# Designing a minibinder for RuvC

The target is the bacterial crossover junction endodeoxyribonuclease RuvC.

Target sequence: MLILGLDPGSLSFGIGILRKEKGHFAHIHSETIKLKDKDFVLRMQELWDRLEKLTAAFPVDQAAMEEGFLGKNIRSMSLLSMVRGVALAALLNRRLPLSLYAPRQIKLALTGYGNADKEQVAKMAALVLNIKGRKLGMDESDALAVAYCHGVNHR

Starting binder sequence: DEKERENEIALKTIKSDFYQIIYYIKKGDKEKALVFIQLAYRNKRVLEESGDYESFDEKTRFLDDLFEDNENLEELLKNGKFEKLEKILKKYI

All structures and binding effects described here are computed predictions, not measurements.

## Trial 1: E6K + Y19F

Problem: If E6K + Y19F were made in the starting design, our reference, would you call the result a stronger or weaker binder?

Solution: Much weaker, by prediction. On the binder's first helix, Glu6 forms a salt bridge with target Arg104 and rests against target Leu108. Lysine gives up both and puts a positive charge beside the arginine. Binder residue 19 touches target Gly23 with either ring, so repulsion is the likelier cause, though the substitutions are not tested separately.

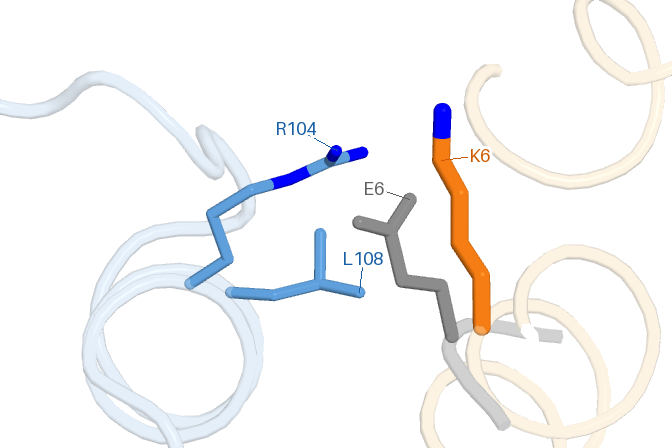
E6K near target Arg104 and Leu108, with the old side chain gray, the new one orange and target residues blue. The close-ups each come from a single predicted structure, whose polar contacts are dashed; the text follows the consensus of the predictions, so the two can differ.

## Trial 2: F36Y

Problem: How does F36Y look for binding?

Solution: Poor; predicted binding deteriorates. Phe36, on the binder's second helix, lies against target Val128, and tyrosine does the same. The contacts do not explain the decline, although placing a hydroxyl in nonpolar surroundings may carry a cost.

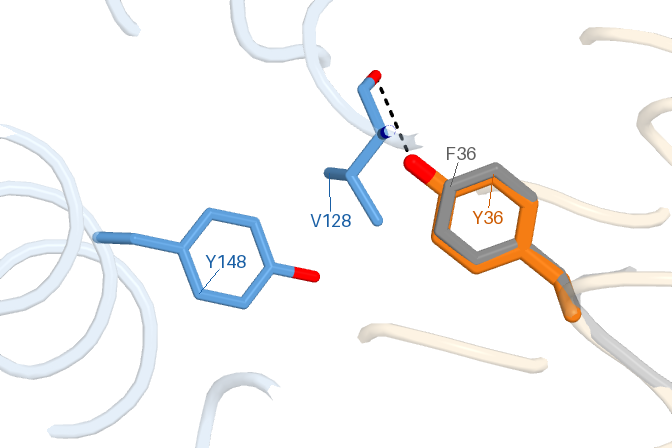
F36Y beside target Val128 and Tyr148.

## Trial 3: E6R + K12F

Problem: How would E6R + K12F change the interaction with the target?

Solution: It is predicted to weaken it greatly. In the reference, binder Glu6 pairs with target Arg104, while Lys12, on the same helix, touches target Val152 and hydrogen-bonds to the backbone of target Asn153. The variant cannot be placed reliably, so its contacts are unknown. Reversing the charge, losing the hydrogen bond, or both could be responsible.

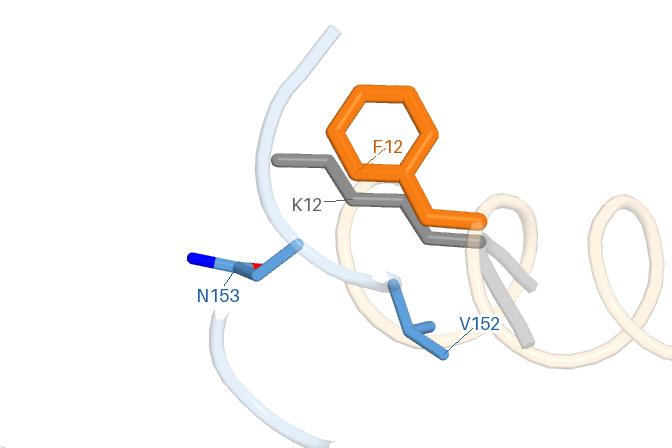
K12F near target Val152 and Asn153, with the variant laid onto the reference pose.

## Trial 4: R5I + F36Y

Problem: If we introduced R5I + F36Y, should we expect the binder to improve?

Solution: No, expect a steep decline. On the binder's first helix, Arg5 only grazes target Gln105, whereas isoleucine settles against it. Binder Tyr36 keeps the contact with target Val128 and here also hydrogen-bonds to its backbone. These apparent gains leave the result unexplained, but since F36Y alone costs less, replacing Arg5 probably adds to the damage.

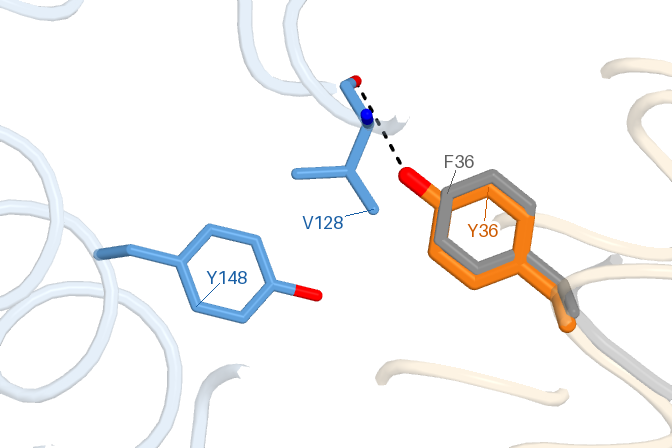
The F36Y substitution of this pair, with target Val128 and Tyr148.

## Trial 5: I9L

Problem: Consider I9L for the binder. Is it worth making?

Solution: Not for binding; little change is expected, and the reference stays. Ile9, on the binder's first helix, touches target Gln105 and Ala109, while leucine keeps only Gln105. The Ala109 contact from this position appears dispensable.

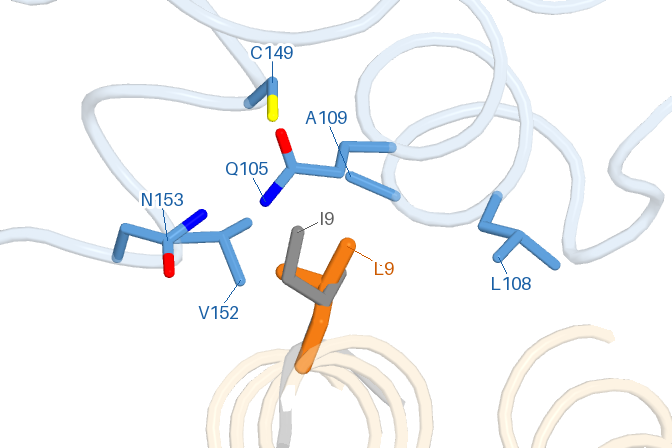
I9L among target residues including Gln105, Ala109 and Asn153.

## Trial 6: S16D

Problem: If S16D were made, would you call the result a stronger or weaker binder?

Solution: Far weaker, according to the prediction. The small Ser16 of the binder's first helix sits against target Val152. Aspartate instead forms salt bridges with target Lys20 and Arg155 and touches target Gly23 and Phe25. Meanwhile, binder Lys12 loses target Asn153, and binder Thr13 loses target Ala109. The new charge pairs seem to come at the price of unseating the helix.

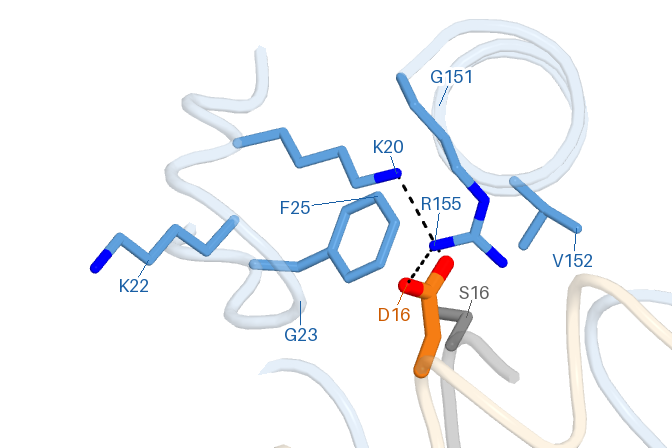
S16D with target residues including Lys20, Phe25, Val152 and Arg155.

## Trial 7: E2R + Y23A

Problem: How does E2R + Y23A look for binding?

Solution: Very poor; computed binding falls sharply, and no dependable bound arrangement emerges. In the reference's first helix, Glu2 has no lasting contact with the target, while Tyr23 leans on target His24. Alanine cannot fill the ring's space, which is a plausible cause, but the charge reversal could also matter.

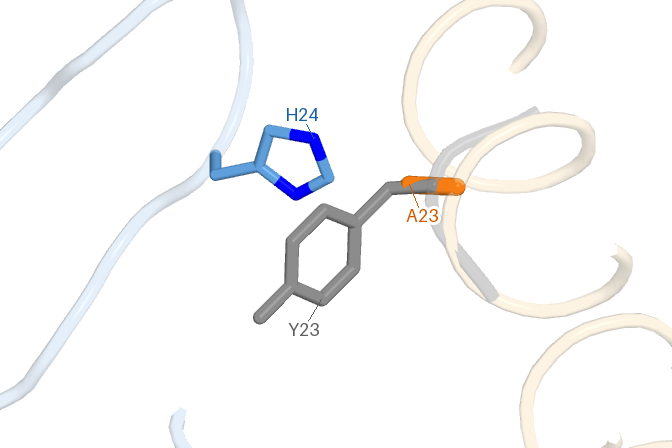
Y23A beside target His24.

## Trial 8: E6K + F36M

Problem: How would E6K + F36M change the interaction with the target?

Solution: It would be expected to weaken it severely. The binder loses both the acidic partner of target Arg104 and the ring that covers target Val128, and its placement becomes uncertain. Flexible methionine may be a poor stand-in for a flat ring, but its effect cannot be separated from that of lysine.

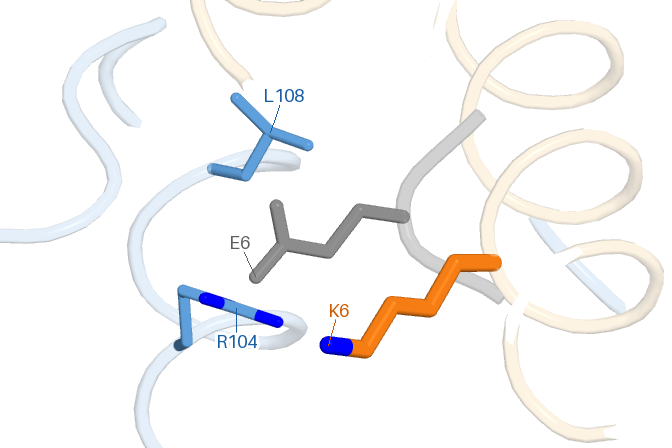
E6K near target Arg104 and Leu108.

## Trial 9: Y24Q + R42W

Problem: If we introduced Y24Q + R42W, should we expect the binder to improve?

Solution: No, expect a large decline. In the reference, binder Tyr24 hydrogen-bonds to target Asn130. Arg42, on the binder's second helix, lies along target Gly112 and Tyr113 and hydrogen-bonds to that tyrosine and to the backbone of target Thr111. Rigid tryptophan is unlikely to reproduce this network, though with paired substitutions and no trustworthy model of the complex, the cause stays open.

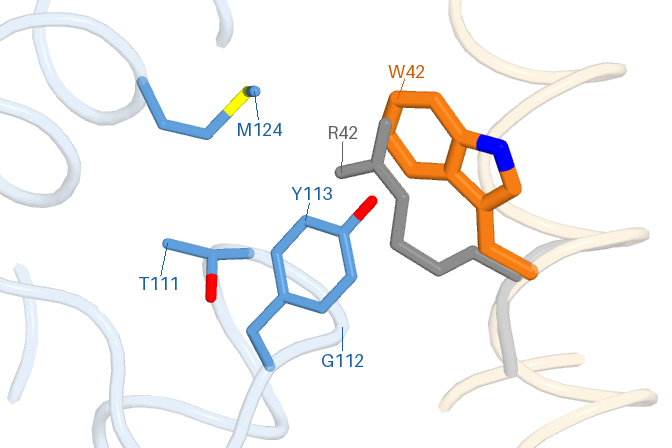
R42W with target Thr111, Gly112, Tyr113 and Met124, the variant laid onto the reference pose.

## Trial 10: K32L

Problem: Consider K32L for the binder. Is it worth making?

Solution: Not for binding, which is predicted to stay about the same, so the reference is kept. Lys32, on the binder's second helix, hydrogen-bonds to target Asn130 and the backbone of target Leu127. Leucine simply rests against Asn130, and binder Tyr24 loses its bond to that residue too. Either these hydrogen bonds contribute little or the new packing compensates.

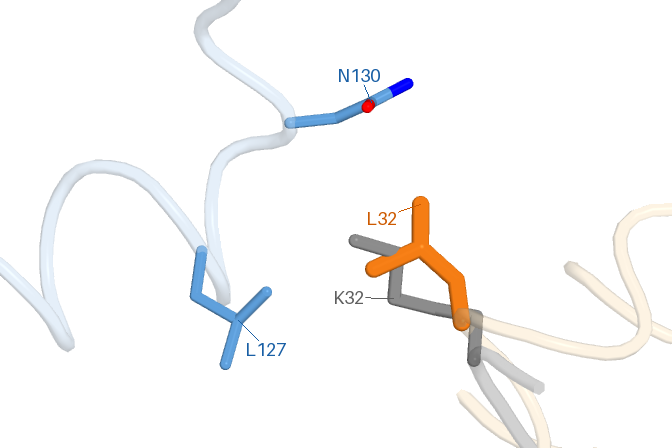
K32L beside target Leu127 and Asn130.

## Trial 11: F36E

Problem: If F36E were made, would you call the result a stronger or weaker binder?

Solution: Much weaker in the prediction, which finds no reliable binding position. Binder Phe36 offers target Val128 a nonpolar surface, whereas glutamate carries a charge that is costly to remove from water. Together with F36Y, this suggests that the site disfavors polar groups.

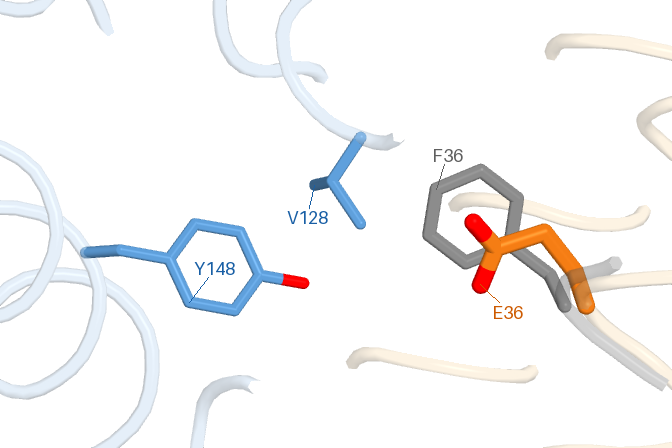
F36E near target Val128 and Tyr148, with the variant laid onto the reference pose.

## Trial 12: Y19E

Problem: How does Y19E look for binding?

Solution: Promising: predicted binding improves, and this variant becomes the reference. Tyr19, on the binder's first helix, presses on target Gly23, which glutamate only brushes. Next door, binder Gln20 gains a hydrogen bond between its backbone and that of Gly23, and nestles against target His24 and Phe25. Removing the bulky ring may let the helix approach this loop more closely, so the benefit may come through a neighbor.

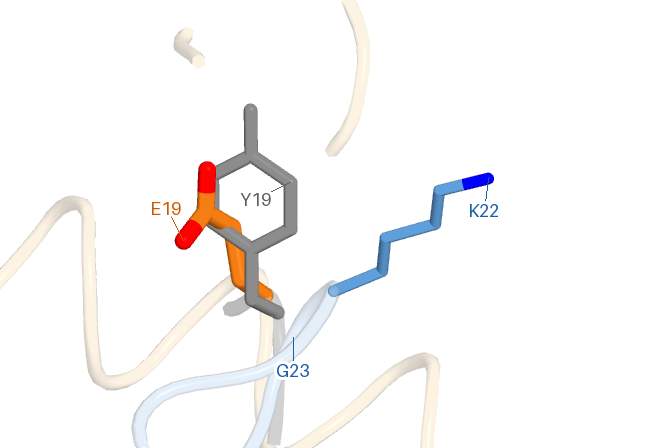
Y19E beside target Lys22 and Gly23.

## Trial 13: T13M

Problem: How would T13M change the interaction with the target?

Solution: It is predicted to weaken it greatly relative to the new reference. Thr13, in the middle of the binder's first helix, fits against target Ala109. With methionine, the complex cannot be modelled with confidence. The longer side chain probably lacks room where the surfaces meet.

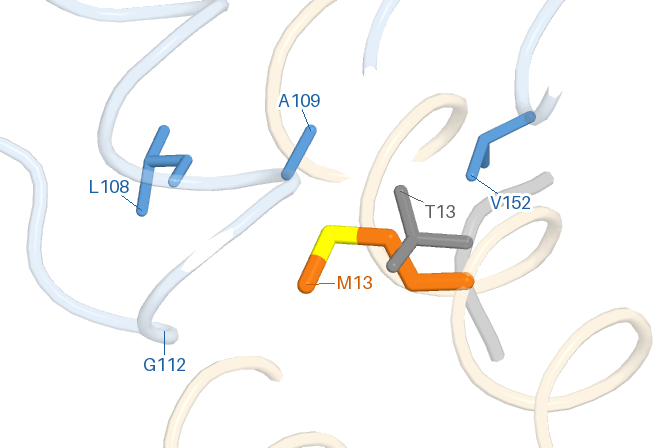
T13M among target Leu108, Ala109, Gly112 and Val152.

## Trial 14: I9T + K12N

Problem: If we introduced I9T + K12N, should we expect the binder to improve?

Solution: Yes, improvement is expected, and both substitutions join Y19E in the reference. Before the change, binder Ile9 only skims target Asn153; threonine hydrogen-bonds to it and to target Gln105. Binder Asn12 stays against Asn153, replacing lysine's bond to the backbone with its own hydrogen bond to that residue. Short polar side chains appear to suit these target amides, although neither substitution can be credited alone.

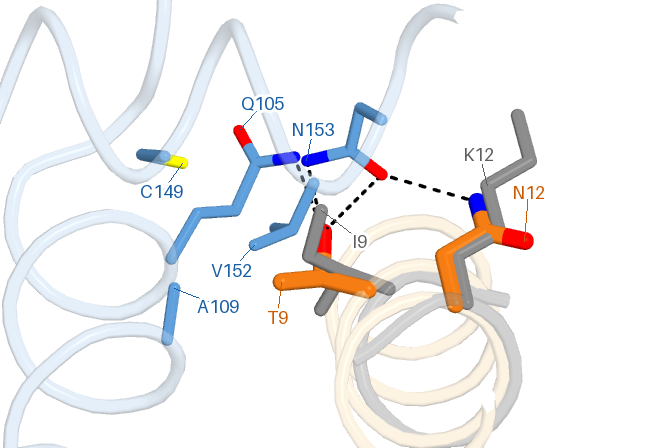
I9T + K12N with target residues including Gln105, Val152 and Asn153.

## Trial 15: Q20F

Problem: Consider Q20F for the binder. Is it worth making?

Solution: Probably not; binding is predicted to fall a long way. Binder Gln20 lies against target His24 and Phe25, hydrogen-bonds to target Tyr148 and shares a backbone bond with target Gly23. Phenylalanine touches the same rings but makes neither bond, and binder Tyr24 loses its bond to target Asn130. Packing alone seems insufficient here.

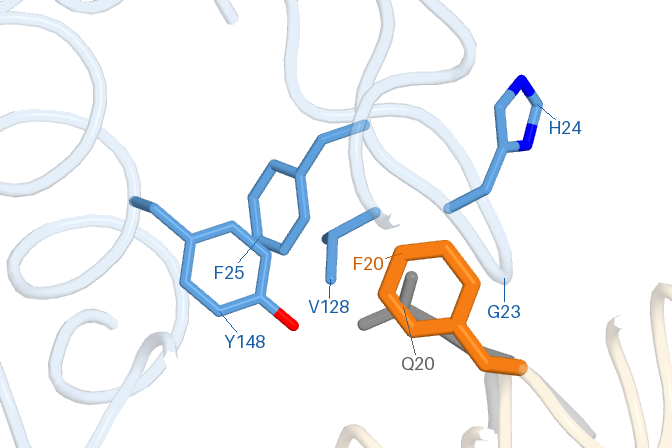
Q20F among target Gly23, His24, Phe25, Val128 and Tyr148.

## Trial 16: Q20E + D29N

Problem: If Q20E + D29N were made, would you call the result a stronger or weaker binder?

Solution: Neither; predicted binding is comparable, and the reference stands. Binder Glu20 trades glutamine's bonds to target Gly23 and Tyr148 for bonds to target His24 and the backbone of target Phe25. Binder Tyr24 also comes to touch His24. Binder residue 29, in a loop, makes no persistent contact either way. Glutamate may be tolerated because it preserves glutamine's length and can still hydrogen-bond.

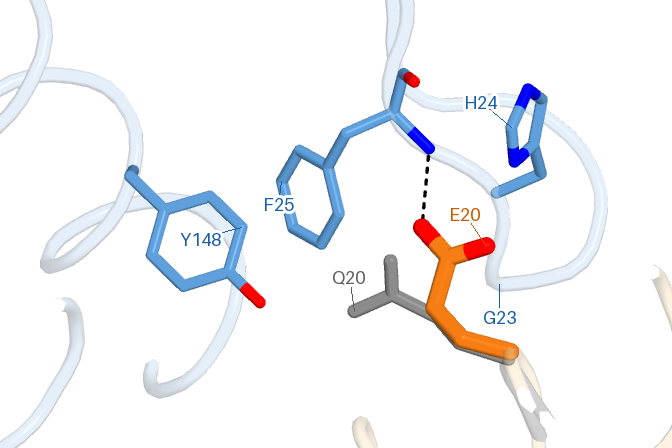
Q20E with target Gly23, His24, Phe25 and Tyr148.

## Trial 17: S16N + F36Q

Problem: How does S16N + F36Q look for binding?

Solution: Very poor; modelled binding deteriorates sharply. Binder Asn16 keeps serine's contact with target Val152 and reaches target Gly23 and Phe25. However, binder Gln36 loses the ring's hold on target Val128, and binder Tyr24 no longer bonds to target Asn130. Either substitution could be at fault, since each echoes an earlier loss: a larger residue at 16, a more polar one at 36.

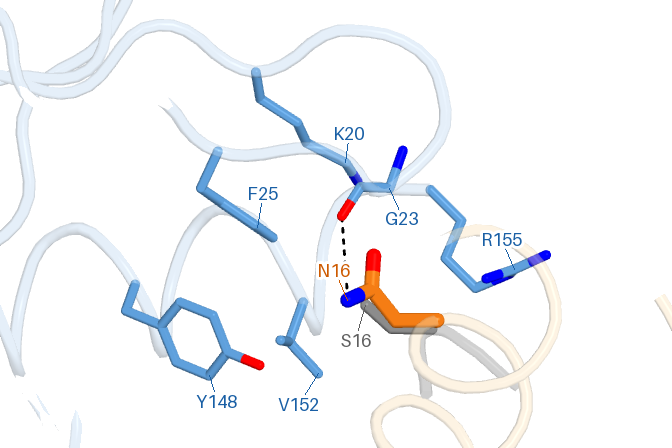
S16N with target residues including Gly23, Phe25 and Val152.

## Trial 18: N12D + Q20N

Problem: How would N12D + Q20N change the interaction with the target?

Solution: It would be expected to weaken it greatly. Binder Asp12 touches target Val152 but loses asparagine's bond to target Asn153. Binder Asn20 hydrogen-bonds to the backbone of target Gly23, yet lacks glutamine's contacts with target His24, Phe25 and Tyr148. Losing a hydrogen-bond donor at 12 and reach at 20 may both contribute, however conservative the substitutions look.

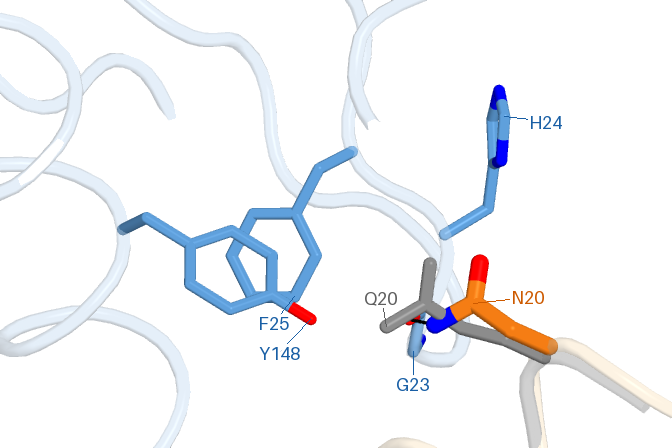
Q20N with target Gly23, His24, Phe25 and Tyr148.

## The final design: I9T + K12N + Y19E

The best design is the reference from trial 14. It is predicted to bind far better than the starting design, and its interface is modelled with confidence.

Final binder sequence: DEKERENETALNTIKSDFEQIIYYIKKGDKEKALVFIQLAYRNKRVLEESGDYESFDEKTRFLDDLFEDNENLEELLKNGKFEKLEKILKKYI

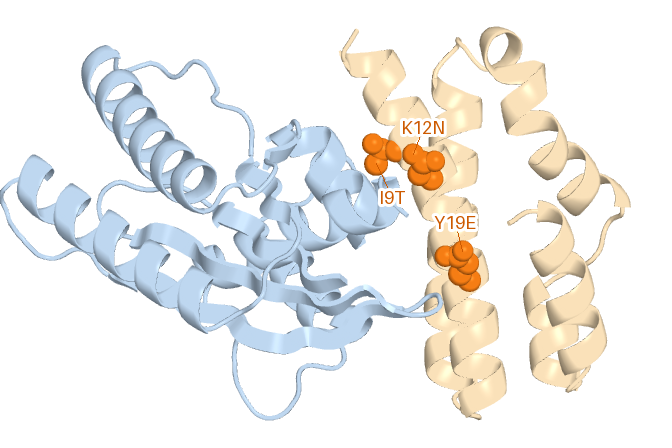
The final complex, with the target pale blue, the binder pale orange and the side chains of I9T + K12N + Y19E as orange spheres.

## What RuvC wants from a binder

Along the binder's first helix, the predictions favor polar side chains of well-matched size. Glu6 pairs with target Arg104, and Arg5 pairs with target Glu67 in the final model. Thr9 and Asn12 together supply hydrogen bonds to the target's Gln105 and Asn153 patch. The small Thr13 and Ser16 fit against target Ala109 and Val152. Glutamate is preferred to tyrosine at binder position 19, and position 20 appears to need a hydrogen-bonding side chain of glutamine's length.

On the binder's second helix, the predictions favor nonpolar Phe36 against target Val128. Binder Arg42 is sensible to keep, as are Tyr23 and Tyr24 on the first helix, although the evidence comes only from paired substitutions. Binder Val35, Leu39 and Val46 make nonpolar contacts whose importance is untested, while position 32 tolerates leucine.

The predictions argue against a positive charge at binder position 6, though it is only tried in pairs, and against larger residues at 13 or 16, an aromatic or shorter residue at 20, and polar groups at 36. They also suggest judging each new contact by what happens around it, since even added salt bridges can accompany a large loss in predicted binding.